The target is a cyanobacterial VapC family toxin from a type II toxin-antitoxin system: MSHKKAYIDSGVLITAFQGIQSASIKAYQILNDENRQFASSRFVQLEVLPKATFNKQQEEIEFYETFFLAVNYWATDLEKIIQNAHEIAGTYGLAAMDALHVAAALQIRPLA

The starting binder is a nanobody: EVQLVESGGGLVQAGGSLRLSCVASGIDLSINFIAWYRQPPGNERDWVATILRGVTNYADSVKGRFTVSRDNAKNTLYLQMNSLEPEDTATYYCWDFLGKIWGQGTLVTVSS

Predicted starting complex, target first:
Amino acid sequence: MSHKKAYIDSGVLITAFQGIQSASIKAYQILNDENRQFASSRFVQLEVLPKATFNKQQEEIEFYETFFLAVNYWATDLEKIIQNAHEIAGTYGLAAMDALHVAAALQIRPLA
Amino acid sequence: EVQLVESGGGLVQAGGSLRLSCVASGIDLSINFIAWYRQPPGNERDWVATILRGVTNYADSVKGRFTVSRDNAKNTLYLQMNSLEPEDTATYYCWDFLGKIWGQGTLVTVSS
């Protein structure tokens, strides 16, 4: 059975941690799918960790930190991600962080 | 329907060891975010360790002394506690981040 690389963005992590709505069920399904290998980027870290730190949400920090330790694939070519995100945002009308996540995900799993 | 049951607590002298167990039903511990917390007498719960897919993150106060392991066939999480100190006296709990479920706790008392 082939493993799927899944880029896990901040929305999935935040929704899974909150656990208070039906949307949390989808986030759980993504994180519980044993056939997925996790991918992430430092943009996800920047989006979730500083806010949790400022708000002194220690449980939330520990949740995110443990997830990041479990990441199998990191999108690390930040210069190329930023360059591609600029083009993606201009083409599809995405906000900056959304475009960065799309560009990071494509770096992990290019379209065929 | 998710249930976590801790056991293995007791009285131990400083420098001693204990192994705690957390038996789960209704969830698969091999893929879930599971944590150990502890509540010292008269204090708030403190984070001890979190495991996700075999990757473990530890609180600084327990690094090198405590080890988390898992037996997937028994759906059981273990906390091996070595070099115990009186400050480790607490009720120890499992926590399922995704299901938001606590166990009932098991008391560990470390005497000097």

The site is mostly helical. Target F17, Y28, L31, F38, F63, F67, L69 and A70 offer a hydrophobic surface, accompanied by T66, the acidic E59, E62 and E65, and a polar stretch from N32 to R36. The nanobody meets it with all three CDRs and some framework. Numbering runs sequentially along each chain, without an antibody scheme. All structures and binding outcomes here are computed, not measured.

The first round swaps N57R in CDR2 and L98E in CDR3, and predicted affinity increases. Binder R57 keeps the asparagine's contacts with target T66 and L69, reaches E65 and forms a salt bridge with E62, a natural use of a long cation beside an acidic helix. Binder E98 stays against target Y28, trading a backbone hydrogen bond there and contact with F63 for a hydrogen bond to N32. Framework Y37 also meets target E59. Either swap could be responsible, and both enter the baseline, the best design so far.

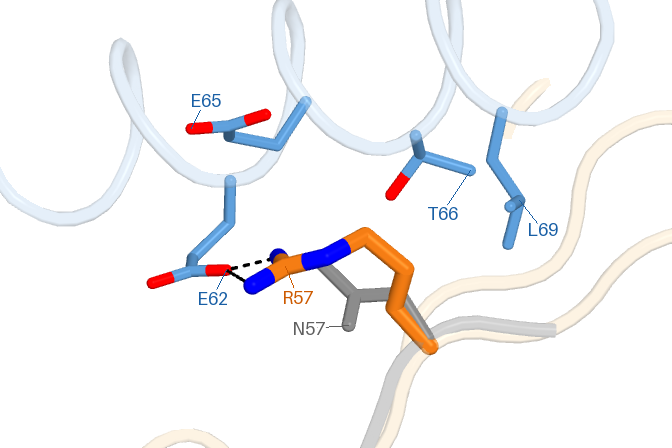
N57R beside target E62, E65, T66 and L69, with the old side chain gray, the new one orange and target residues blue. Here and below, any dashes link polar atoms that lie close in one sampled model; the text goes by what most predictions agree on, which may be fewer bonds.

Given L52R in CDR2 and K100N in CDR3, the variant is expected to fall far short of the baseline, with no reliable docking. Binder L52 lies against target F67 and A70, whereas K100 only grazes the target. Putting a charge on that greasy patch is the likelier problem.

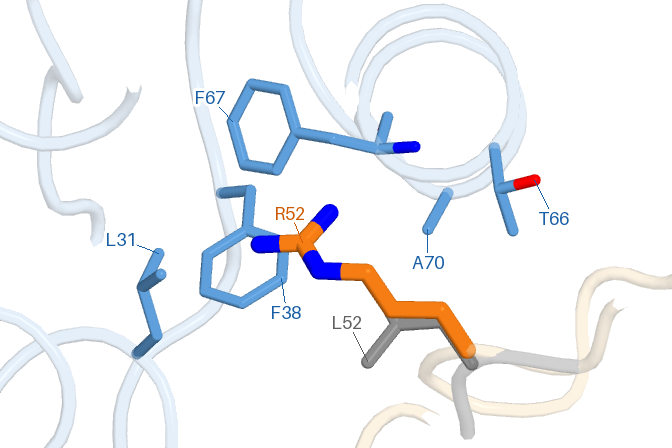
L52R laid onto the earlier pose, near target L31, F38, F67 and A70.

With N32G and F33K in CDR1, predicted affinity falls sharply and the complex has no convincing geometry. Binder N32 hardly reaches the target, but F33 rests on target F63, T66 and F67. Lysine probably makes a poor substitute for a ring among these aromatics.

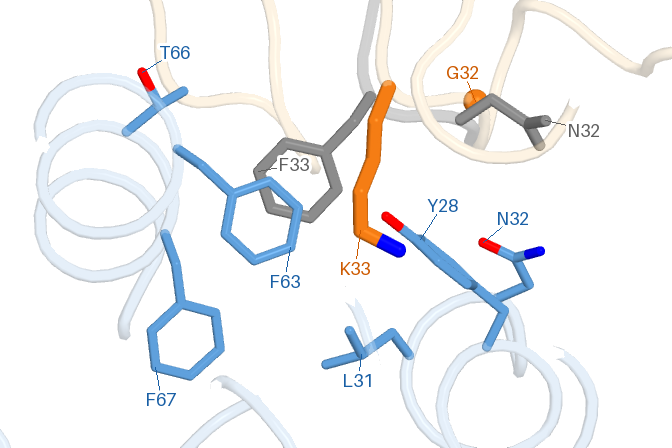
F33K and N32G laid onto the earlier pose, near target Y28, N32, F63 and F67.

Next come F33W and, in CDR3, F97R, and the modelled complex binds less tightly than the baseline. Binder W33 keeps the phenylalanine's partners. R97 gains target Y28 and a salt bridge to E59 but leaves F17, while binder Y37 loses E59 and L52 shifts from target F67 to T66. The new ion pair may not repay the disturbed packing.

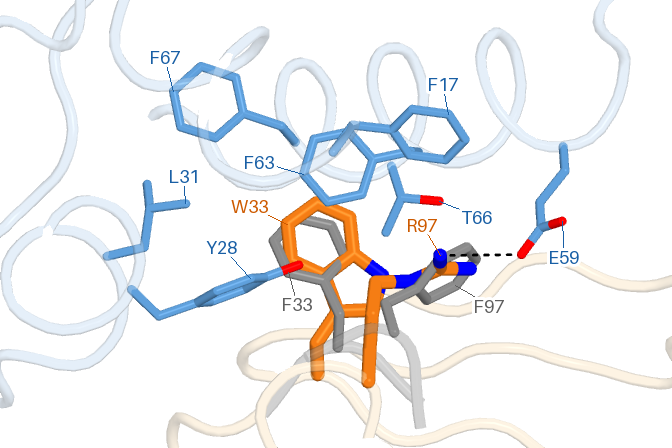
F33W and F97R among target F17, Y28, E59, F63 and F67.

Together, F33Y, R57H and E98I make the binder less sticky in the prediction. Binder Y33 hydrogen-bonds to the backbone of target F63 and F67 but no longer packs against F67. H57 exchanges the E62 salt bridge for a hydrogen bond to target T66, and I98 touches target A16 and Y28 without bonding to N32. Both polar gains of the first round are gone, which may explain the drop.

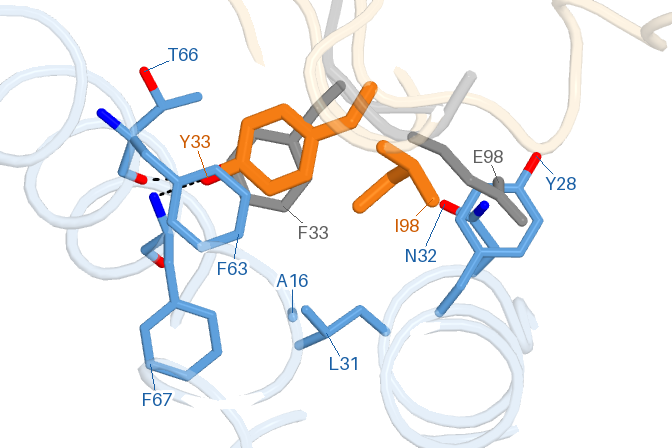
F33Y and E98I near target A16, Y28, N32, F63 and F67.

In silico, I31Y in CDR1 with R57N and E98T lowers affinity. Binder residue 31 moves from target N32 to E34, and T98 preserves the glutamate's contacts. N57 still hydrogen-bonds to target E62, but it lacks the charge and lets go of E65 and T66, making it the most obvious suspect.

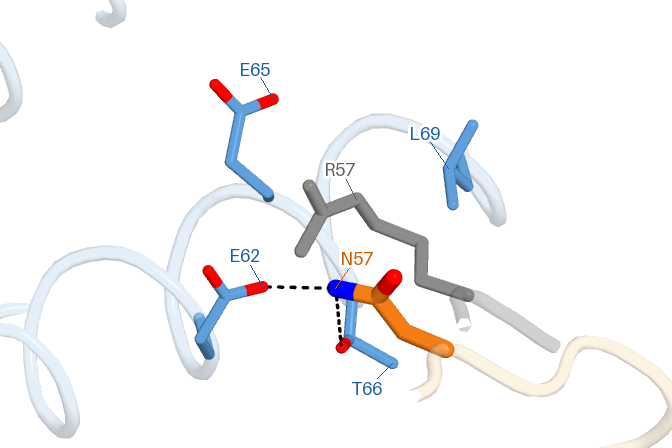
R57N beside target E62, E65, T66 and L69.

Swapping F33L and, in CDR2, R53E greatly decreases predicted affinity, leaving no trustworthy pose. In the baseline, binder R53 lies on target F38 and hydrogen-bonds to the backbone of L31, D33 and R36. Glutamate cannot donate to backbone carbonyls, and leucine removes the ring at 33, so either could be damaging.

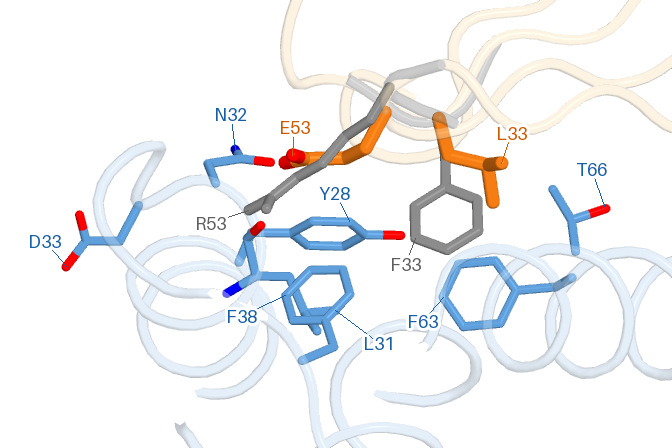
R53E and F33L laid onto the earlier pose, near target L31, D33, F38 and F63.

With R57Y and E98W, the variant is expected to trail the baseline badly, and it finds no dependable placement. Bulky aromatics replace the charged residues that bond to target E62 and N32. Lost polar pairing or crowding could account for this.

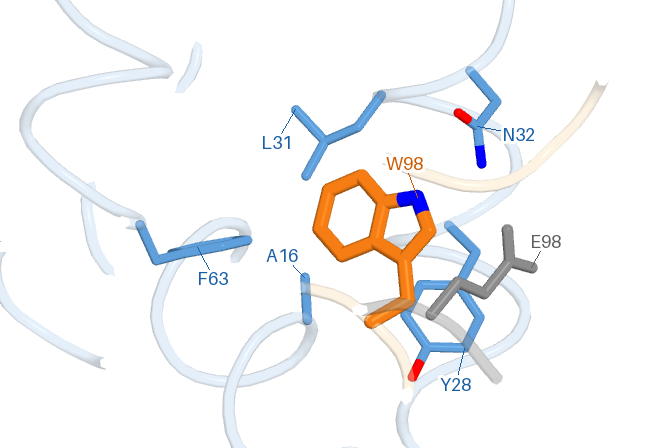
E98W near target A16, Y28, L31, N32 and F63.

After N32S and, in CDR2, V55I, predicted affinity stays about where it was. Binder residue 32 goes from a glancing contact to no steady one, and I55 touches target L69 and A70 just as valine does. The extra carbon apparently buys nothing, and neither swap is kept.

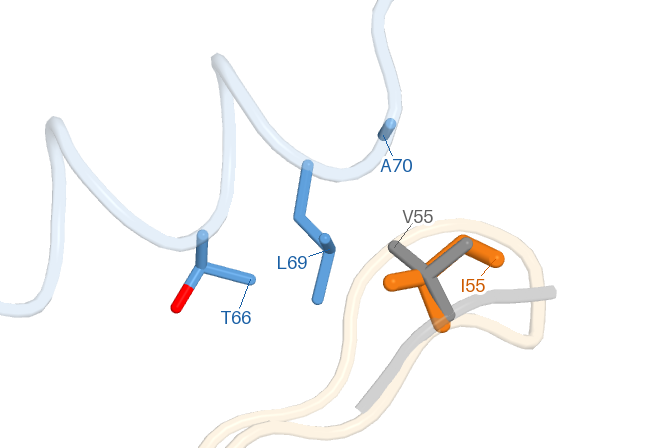
V55I beside target T66, L69 and A70.

Pairing I31Y with V55A gives a complex predicted to bind more tightly than the baseline. Binder Y31 again leaves target N32 for E34, and alanine still reaches L69 and A70. Elsewhere, binder N32 settles against target N32, F33 reaches target Y28, and Y37 hydrogen-bonds to target E59. Perhaps the binder seats a little better, though the credit cannot be divided. Both swaps are carried forward.

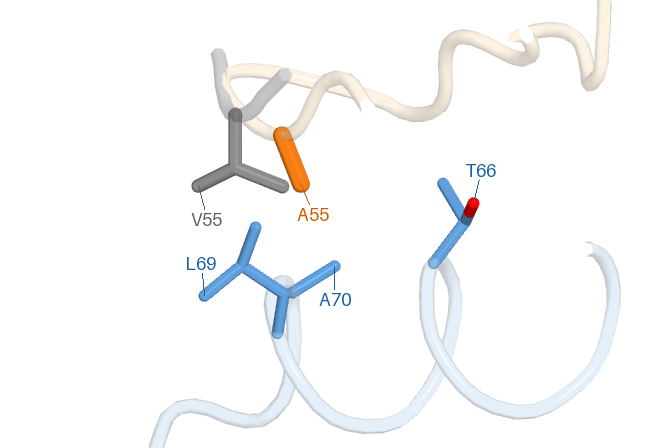
V55A beside target T66, L69 and A70.

The combination N32G, L52F and K100R renders the modelled binder stickier. Binder F52 adds target L31 to the leucine's F38, F67 and A70, as a larger ring might on a hydrophobic patch. R100 hydrogen-bonds to the backbone of target A16 and F17, where lysine only skimmed the surface. G32 withdraws somewhat, and binder R53 gains target A70 while F33 loses Y28. All three swaps join the baseline. Since glycine is acceptable here, F33K looks the likelier cause of the third round's collapse.

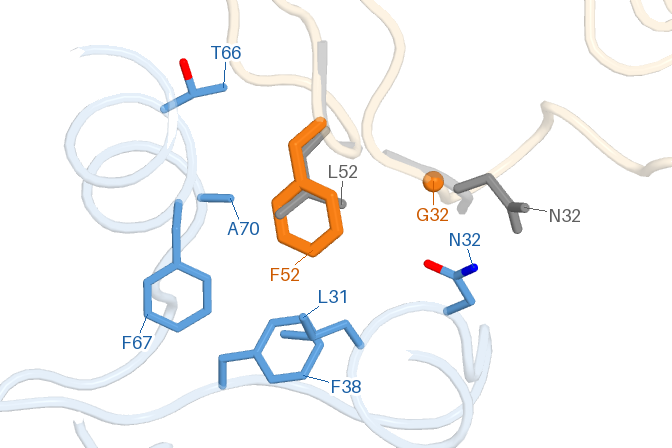
L52F and N32G near target L31, N32, F38, F67 and A70.

Computed affinity declines steeply with R57Y and R100I, and no credible complex emerges. The binder gives up both its salt bridge to target E62 and its hydrogen bonds to the backbone of A16 and F17. Tyrosine at 57 has now accompanied this result twice, though never alone.

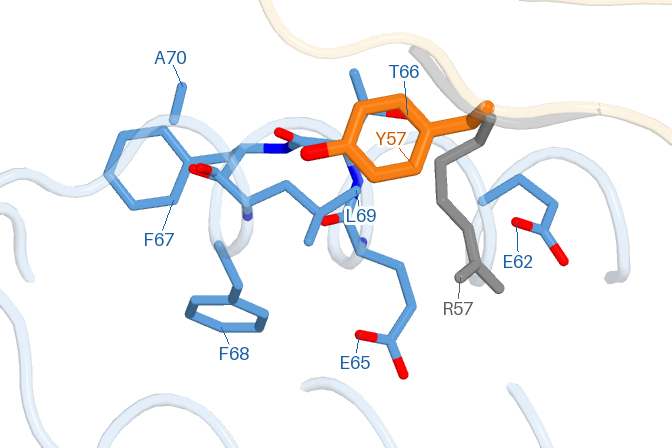
R57Y laid onto the earlier pose, near target E62, E65, T66 and L69.

With T50N and R53H in CDR2, predicted affinity is roughly maintained. Binder N50 retains the threonine's contact with target T66 and adds hydrogen bonds to it and to the E62 backbone. H53 holds target F38 and the L31 backbone but releases D33, R36 and A70. Gains and losses may cancel, and the baseline is unchanged.

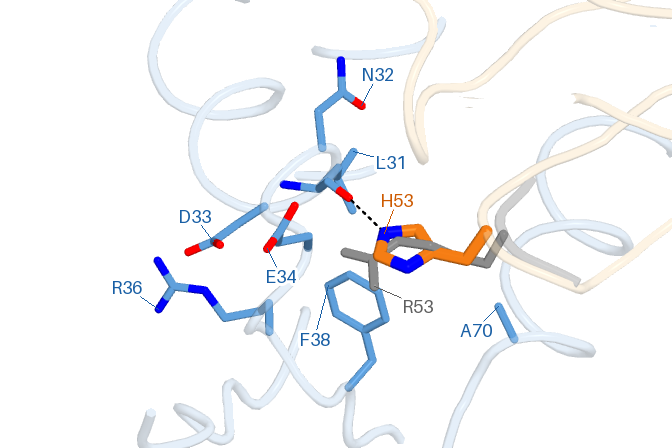
R53H near target L31, D33, R36, F38 and A70.

Given E98A and R100W, the variant is expected to fall short of the baseline. Binder A98 touches target Y28 but cannot bond to N32, and W100 abandons the A16 and F17 backbone to lie against I20 and Q21. Binder F33 and F97 both gain target Y28, yet the added packing seems not to replace the hydrogen bonds.

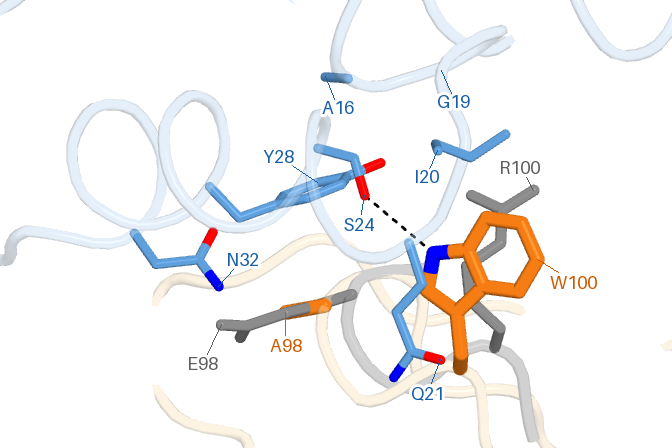
R100W and E98A near target A16, I20, Q21, Y28 and N32.

With G32K, F97H and E98P, modelled affinity falls. Binder K32 remains as peripheral as glycine. H97 keeps target F17 and F63 and hydrogen-bonds to Y28, while P98 loses the bond to target N32 and R53 slips off target A70. That lost bond, a more polar ring or proline's constraint on the loop could each contribute.

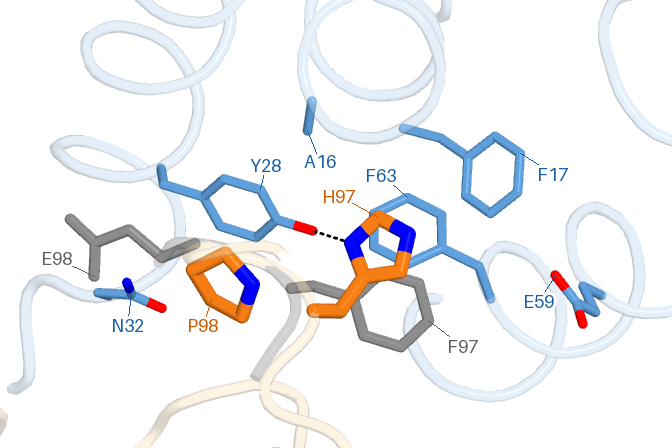
F97H and E98P near target F17, Y28, N32 and F63.

The F33Q and A55S variant is predicted to bind less tightly than the baseline. Binder Q33 and S55 hydrogen-bond to the backbone of target F63 and L69 respectively, but Q33 loses F67. Binder Y37 also drops its bond to target E59, F52 loses L31 and R53 loses A70. Despite small gains elsewhere, polar groups appear a poor trade on this hydrophobic face.

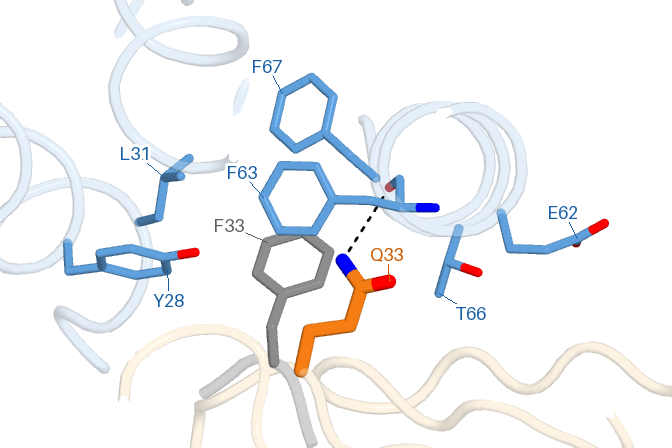
F33Q near target F63, T66 and F67.

Introducing F33I and E98L makes the binder much less sticky in the model. Binder I33 keeps only target F63, losing T66 and F67. L98 lies against target Y28, L31 and F63 with no bond to N32, and binder Y37, F52 and R53 suffer the same losses as in the previous round. Hydrophobicity alone seems insufficient at 33, where the flat ring probably matters.

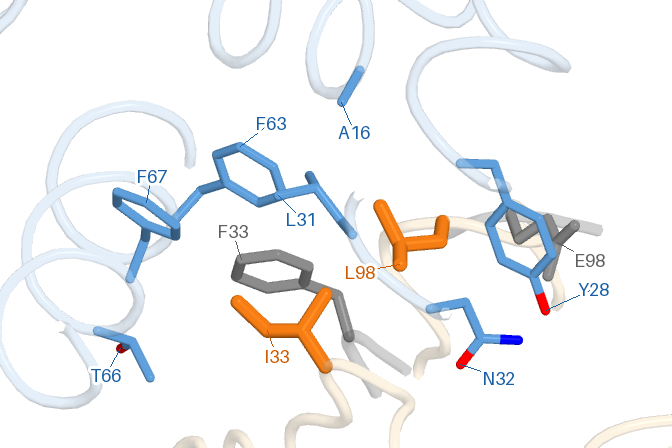
F33I and E98L among target Y28, L31, N32, F63, T66 and F67.

For T50N with F52W, computed affinity declines relative to the baseline. Binder N50 hydrogen-bonds to target T66. W52 leaves target F38 and A70, spreads onto Y28, F63 and T66, and bonds to N32. Binder F33 shifts off target F67, and Y37 loses E59 altogether. As T50N was tolerated alongside R53H, the oversized indole is the likelier disturbance.

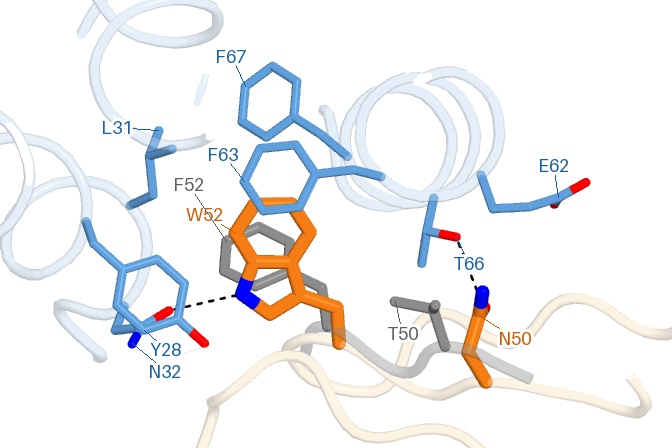
F52W and T50N near target Y28, L31, N32, F63, T66 and F67.

The best design is therefore the one from round eleven, carrying I31Y, N32G, L52F, V55A, N57R, L98E and K100R. It has a confidently modelled interface and is predicted to bind far better than the start: EVQLVESGGGLVQAGGSLRLSCVASGIDLSYGFIAWYRQPPGNERDWVATIFRGATRYADSVKGRFTVSRDNAKNTLYLQMNSLEPEDTATYYCWDFEGRIWGQGTLVTVSS

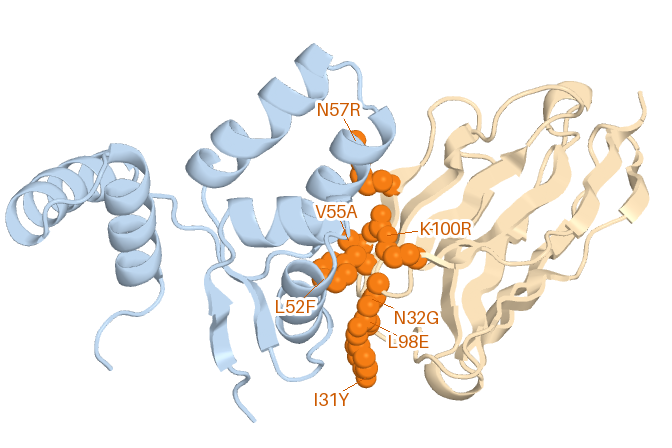
The final complex, with the target pale blue, the binder pale orange and side chains that differ from the start as orange spheres.

Because swaps always come in groups, preferences at single positions are inferences. The predictions favor a core of binder phenylalanines: 33 on target F63, T66 and F67, 52 on L31, F38, F67 and A70, and 97 on F17 and F63. Every variant replacing F33 or F97 fares worse, as do those with arginine or tryptophan at 52.

Around that core, they favor specific polar partners: binder R57 for target E62, E98 for N32, R100 for the A16 and F17 backbone, and a hydrogen-bond donor at 53, arginine or possibly histidine, for the backbone around L31. Binder Y31 and Y37 hydrogen-bond to target E34 and E59, with W47 against E62 and T50 against T66. A small nonpolar side chain suffices at binder 55, and 32 needs none. The things to avoid are charge or excess bulk in the core, an acid at 53, and hydrophobic replacements for the polar anchors at 57, 98 and 100.